Mutating an antibody Fv against a Bacillales acylphosphatase

The starting design was an antibody Fv that sat across a helix and the neighbouring strands of an acylphosphatase from Bacillales. No experiment stands behind the structures or binding outcomes described here; all are predictions.

Target sequence: MVRYHILVTGKVQGVGFRRFTQKQAVNLKIVGWVRNKLDGTVEIEAEGKPQNMNDFITLLWQGPLRAVVDQVQSQPIRGLKGYRRFVIKRNG

Starting design: VH: QVQLVQSGAEVKKPGSSVKVSCKASGYTFTKYIINWVRQAPGQGLEWMGRIALWNDRTDYNGKFKGRVTITADKSTSTAYMELSSLRSEDTAVYYCARLDPVRNPLDYWGQGTLVTVSS VL: DIVMTQTPLSLPVTPGEPASISCRSSKSLQISGGGSNLYWYLQKPGQSPQLLIYQASKRFSGVPDRFSGSGSGTDFTLKISRVEAEDVGVYYCAQNLSVPWTFGGGTKVEIK

Residues are numbered sequentially along each chain. Heavy-chain Ile33, Trp54, Leu99 and Pro101 gathered around Trp61 on the target helix, while heavy-chain Arg50, Val102 and Asn104 hydrogen-bonded to the target backbone between Val69 and Ser74. The light chain covered the adjoining strands, including target Leu7, Gln71 and Gln73. Each candidate was built on, and compared with, the best design so far, called the baseline.

The first candidate changed heavy-chain arginine 50 to serine, heavy-chain asparagine 55 to leucine and light-chain leucine 97 to valine. These had contacted the target at the Val69 and Asp70 backbone, Gln62 and Thr9, respectively. The binder was predicted to underperform the baseline badly. It could not be placed reliably, and no single mutation could be blamed.

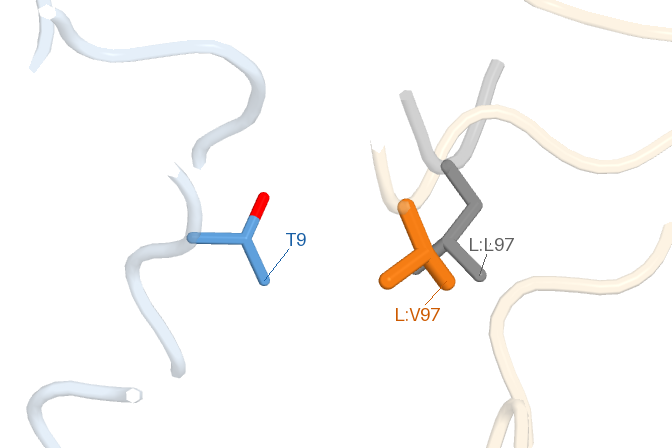
Light-chain leucine 97 to valine near target Thr9, with the old side chain gray, the new one orange and the target blue. Dashes in these pictures mark polar contacts in a single prediction; the text goes by what most predictions agree on, which may be fewer bonds.

Light-chain glycine 35 to alanine altered a CDR-L1 residue whose backbone bonded to target Gln73. The modelled interface was about as good as the baseline's. Alanine kept the bond and rested against target Gln75, apparently too small an addition to matter, and the mutation was set aside.

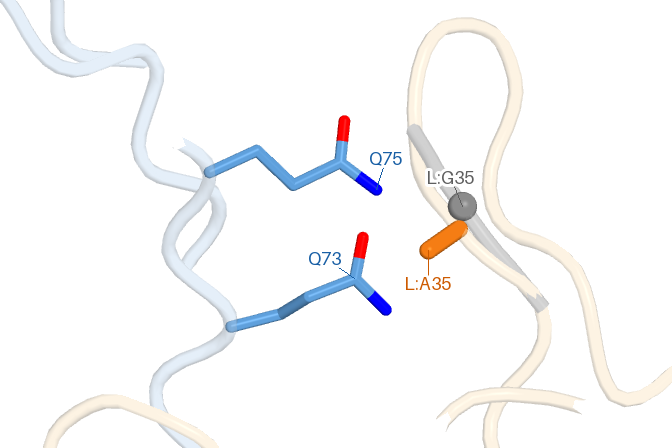
Light-chain glycine 35 to alanine, with target Gln73 and Gln75.

Heavy-chain asparagine 104 to phenylalanine came with light-chain glycine 33 to threonine and glycine 35 to valine. The asparagine had bonded to target Gln71 and the Val72 backbone; the first glycine grazed target His5, Leu7 and Lys37, and the second bonded to Gln73. Predicted binding decreased sharply. No dependable pose emerged, perhaps because three bulkier residues crowded the interface.

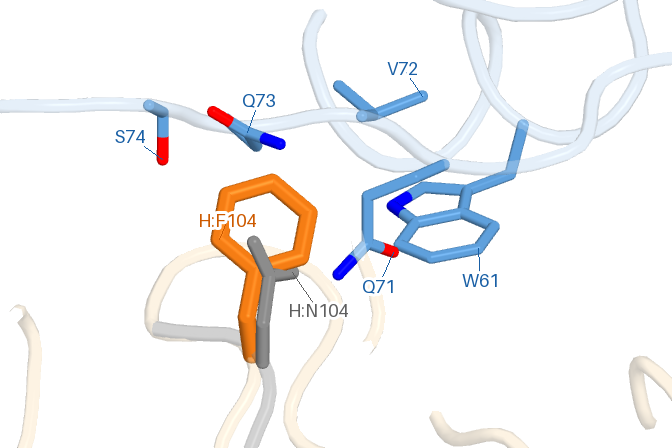
Heavy-chain asparagine 104 to phenylalanine, with target Trp61 and Gln71 through Ser74.

Heavy-chain proline 101 to leucine was combined with light-chain glycine 33 to alanine and glycine 35 to alanine. The CDR-H3 proline had lain against target Trp61 and bonded to it through its backbone, while the glycines lay over the strands. Computed binding moved strongly upward, and this became the baseline.

Leucine kept both Trp61 contacts; light-chain Ala35 met target Gln75 but lost the Gln73 bond, and light-chain Ala33 had no steady partner. Among wider shifts, light-chain Ser32 reached target His5, light-chain Gln55 bonded to the target Ser74 backbone, and heavy-chain Lys31 lost its salt bridge to target Asp55. Leucine may have fitted the tryptophan better, and the alanines may have stiffened their loop, but the credit could not be divided.

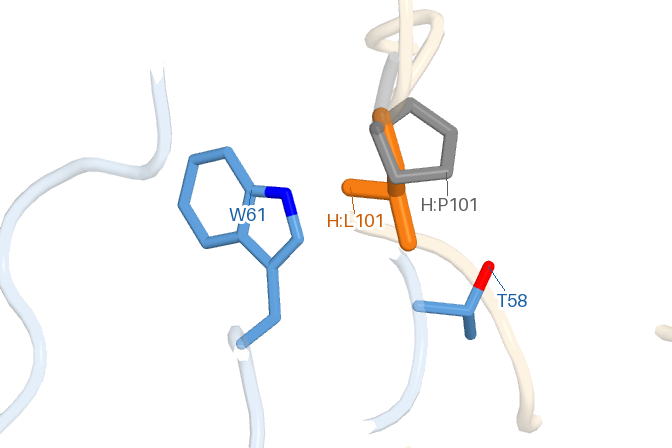
Heavy-chain proline 101 to leucine, with target Thr58 and Trp61.

Heavy-chain arginine 57 to tyrosine replaced a CDR-H2 residue that now only brushed target Val68 and Val69. Predicted engagement waned severely, and no convincing complex formed in the model. Such faint contacts did not explain the loss, though positive charge near target Asp70 may have mattered.

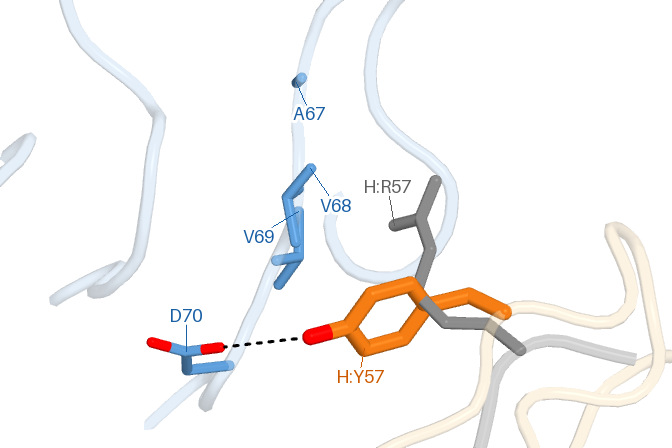
Heavy-chain arginine 57 to tyrosine, with target Ala67 through Asp70.

The next candidate changed heavy-chain arginine 50 to glycine, heavy-chain leucine 101 to glutamate and light-chain serine 32 to threonine. The arginine had bonded to target Asp70 and Gln71, the leucine touched Trp61, and the serine His5. The binder was predicted to fall far short of the baseline. Its placement was uncertain; lost hydrogen bonds and a charge in a hydrophobic cluster were both plausible causes.

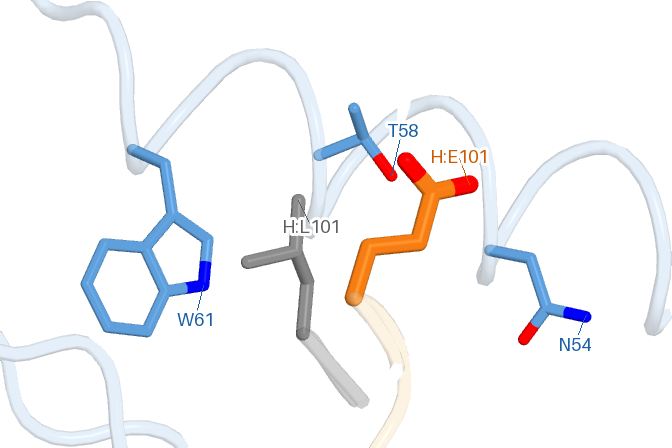
Heavy-chain leucine 101 to glutamate, laid onto the earlier design's pose, with target Asn54, Thr58 and Trp61.

Light-chain isoleucine 31 to leucine reshaped a side chain lying against target Leu7 and Gln73. The computed interface was roughly equal to the baseline's, and the baseline stayed. Leucine only skimmed those residues and target Thr9, suggesting that close packing here contributed little.

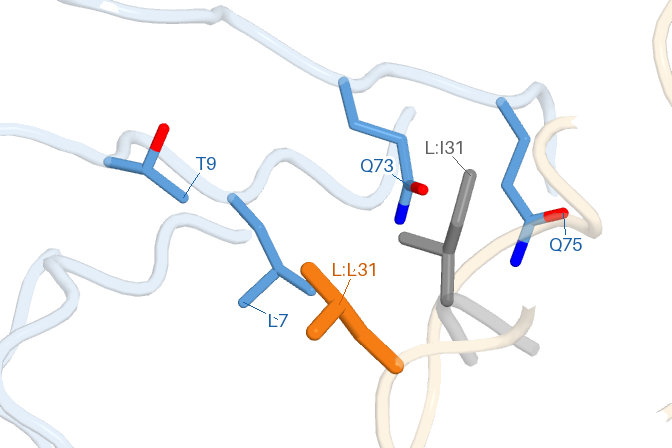
Light-chain isoleucine 31 to leucine, with target Leu7, Thr9, Gln73 and Gln75.

Heavy-chain arginine 50 to valine, made alone, removed the CDR-H2 side chain that bonded to target Gln71 and the Asp70 backbone. The result was a large decrease in predicted binding. Valine made no lasting contact, presumably being too short and lacking a side-chain hydrogen-bond donor.

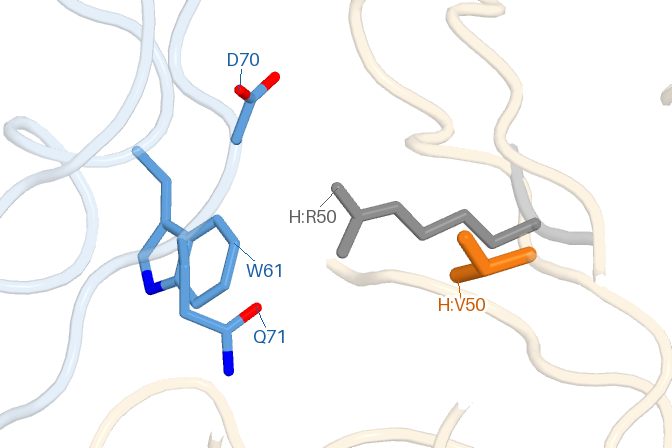
Heavy-chain arginine 50 to valine, with target Trp61, Asp70 and Gln71.

Heavy-chain arginine 50 to serine put a small polar residue opposite the same partners. Modelled binding went steeply downward. Serine also failed to hold the target, and the return of the salt bridge between heavy-chain Lys31 and target Asp55 did not compensate. The position seemed to need arginine's reach or charge as well as polarity.

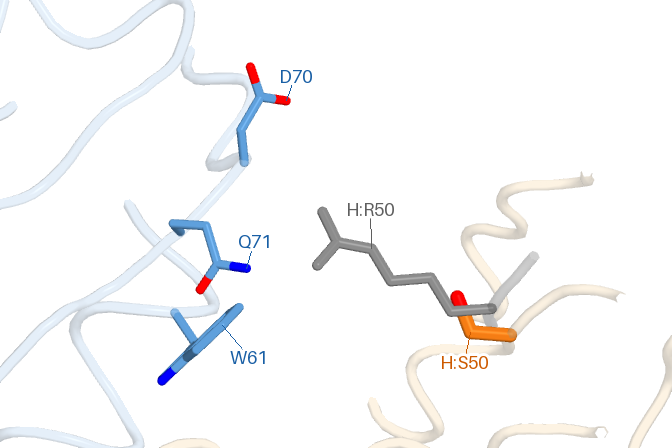
Heavy-chain arginine 50 to serine, with target Trp61, Asp70 and Gln71.

Heavy-chain leucine 99 to threonine changed a CDR-H3 residue pressed against target Trp61. Predicted engagement waned. Threonine had no steady contact, probably because it was too short and polar to cover the indole ring.

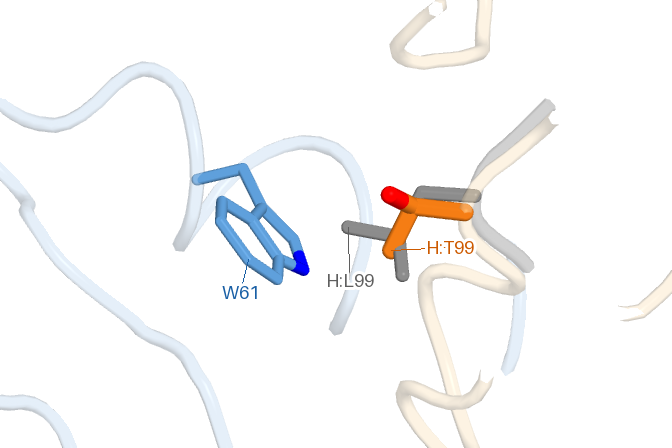
Heavy-chain leucine 99 to threonine, with target Trp61.

Heavy-chain valine 102 to asparagine accompanied light-chain isoleucine 31 to threonine and asparagine 96 to arginine. The valine had nestled among target Tyr4, Asn54 and Ile57, the isoleucine touched Leu7 and Gln73, and the asparagine's backbone bonded to Gln71. The binder was predicted to underperform the baseline greatly. Backbone bonds survived, but heavy-chain Asn102 traded its packing for a hydrogen bond to target Asn54, and light-chain Thr31 kept only target Leu7. Lost hydrophobic contact probably contributed.

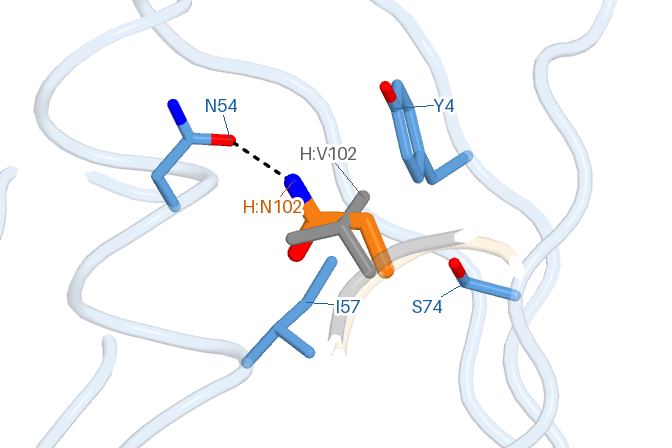
Heavy-chain valine 102 to asparagine, with target Tyr4, Asn54, Ile57 and Ser74.

Heavy-chain asparagine 104 to phenylalanine returned with light-chain isoleucine 31 to leucine and serine 32 to proline. The asparagine had bonded to the target Val72 backbone, while the light-chain pair covered target His5, Leu7 and Gln73. The modelled interface was far worse. Both light-chain replacements still touched the strands, but phenylalanine found no stable partner, making the lost hydrogen bond a likely contributor.

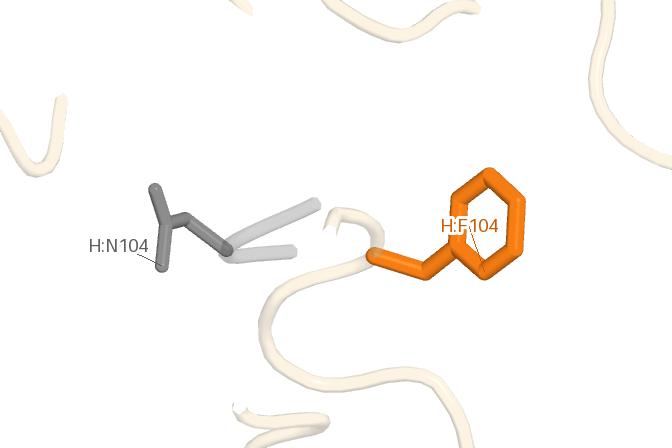
Heavy-chain asparagine 104 to phenylalanine, with the old binder laid onto the new pose and no target residue close enough to draw.

Heavy-chain valine 102 to threonine swapped a methyl for a hydroxyl amid target Tyr4, Asn54 and Ile57. Predicted binding decreased. Threonine kept the backbone bond to target Ser74 but packed only against Ile57. Since the two side chains are nearly the same shape, the site appeared to prefer a nonpolar one.

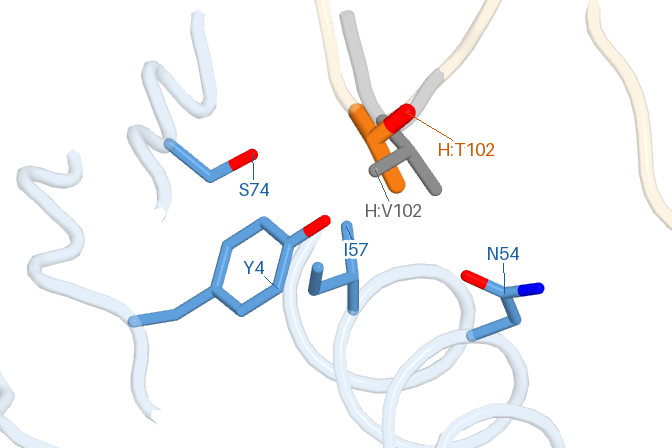
Heavy-chain valine 102 to threonine, with target Tyr4, Asn54, Ile57 and Ser74.

Light-chain serine 32 to proline was then made alone, at the contact with target His5. Computed binding moved in neither direction, leaving the baseline in place. Proline kept that contact, reached target Leu7 and gained a backbone bond to Gln75, so extra contacts did not guarantee improvement.

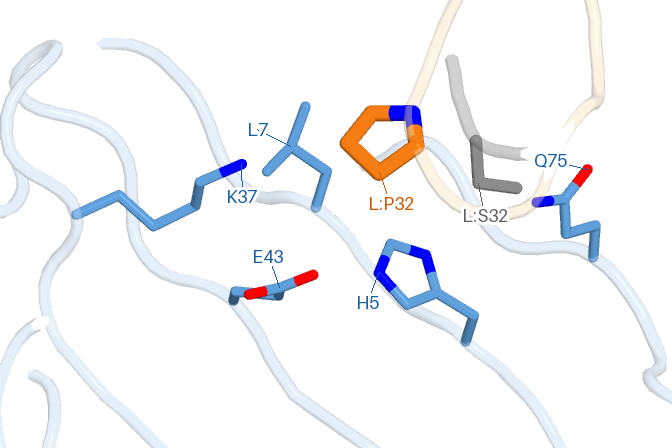
Light-chain serine 32 to proline, with target His5, Leu7 and Gln75.

Heavy-chain arginine 50 to histidine and valine 102 to tyrosine were joined by light-chain leucine 97 to serine. The arginine had held target Asp70 and Gln71, the valine sat by Tyr4, Asn54 and Ile57, and the leucine grazed Gln71 and Gln73. Predicted engagement waned drastically, with no trustworthy pose. Histidine may have been too short, or tyrosine too large.

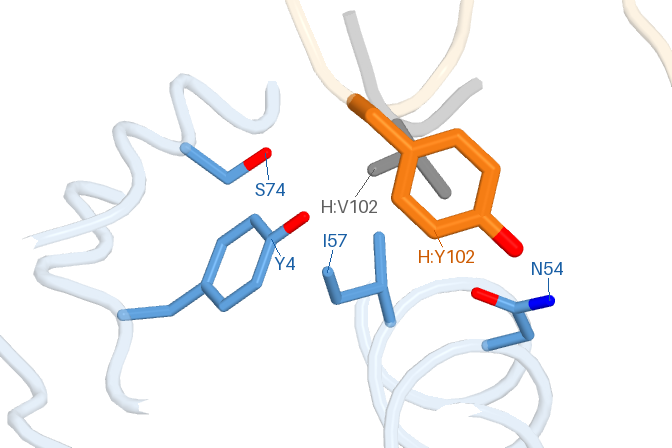
Heavy-chain valine 102 to tyrosine, with target Tyr4, Asn54, Ile57 and Ser74.

Light-chain lysine 58 to tryptophan changed a CDR-L2 residue in glancing contact with target Pro76. The binder was predicted to outperform the baseline, and replaced it. Tryptophan likewise only brushed Pro76, but heavy-chain Arg103 gained a bond to the target Ser74 backbone, so the benefit may have been indirect.

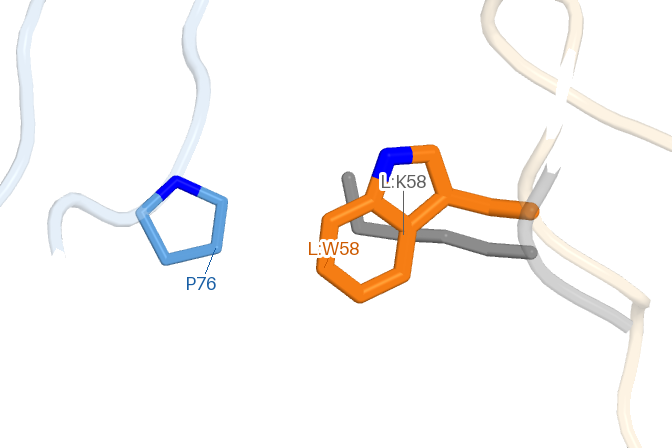
Light-chain lysine 58 to tryptophan, with target Pro76.

Light-chain isoleucine 31 to leucine was repeated on this baseline, where isoleucine leaned on target Gln73. The predicted interface was about equal, and the mutation was not kept. Leucine had no consistent contact, again suggesting a minor role for this position.

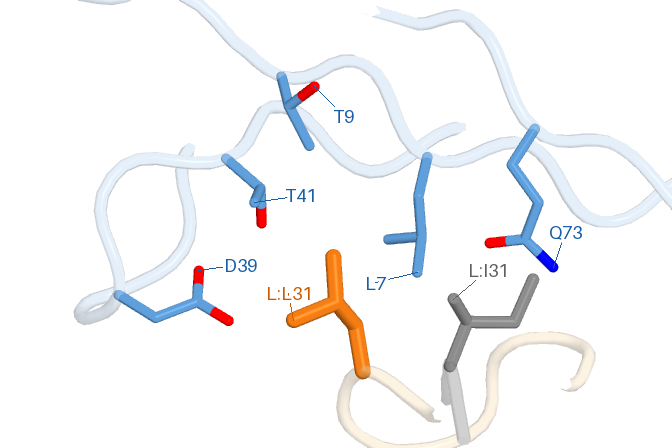
Light-chain isoleucine 31 to leucine, with target Leu7, Thr9 and Gln73.

The best design carried heavy-chain proline 101 to leucine and light-chain glycine 33 to alanine, glycine 35 to alanine and lysine 58 to tryptophan. Its interface was modelled confidently, and its predicted binding far exceeded the starting design's.

Final design: VH: QVQLVQSGAEVKKPGSSVKVSCKASGYTFTKYIINWVRQAPGQGLEWMGRIALWNDRTDYNGKFKGRVTITADKSTSTAYMELSSLRSEDTAVYYCARLDLVRNPLDYWGQGTLVTVSS VL: DIVMTQTPLSLPVTPGEPASISCRSSKSLQISAGASNLYWYLQKPGQSPQLLIYQASWRFSGVPDRFSGSGSGTDFTLKISRVEAEDVGVYYCAQNLSVPWTFGGGTKVEIK

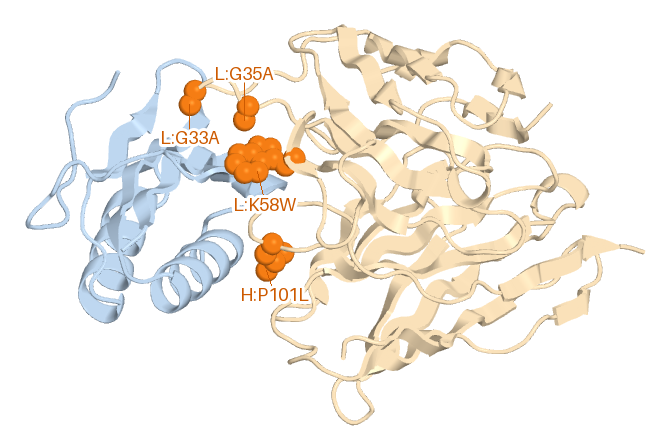
The final complex, with the target pale blue, the binder pale orange and side chains that differ from the start as orange spheres.

The predictions favored hydrophobic cover for target Trp61, supplied by heavy-chain Ile33, Trp54, Leu99 and Leu101, and a compact nonpolar heavy-chain Val102 against target Tyr4, Asn54 and Ile57. Along target Val69 to Ser74, they favored hydrogen-bonding side chains able to reach the backbone, notably heavy-chain Arg50, probably Asn104, and Arg57, which finally also formed a salt bridge with target Asp70. In the light chain they favored Trp58, and Ala33 and Ala35 in the company of heavy-chain Leu101, while tolerating Leu31 or Pro32. They argued against shortening heavy-chain Arg50, making heavy-chain positions 99 or 102 polar, and placing an aromatic residue at heavy-chain position 57 or, less certainly, 104.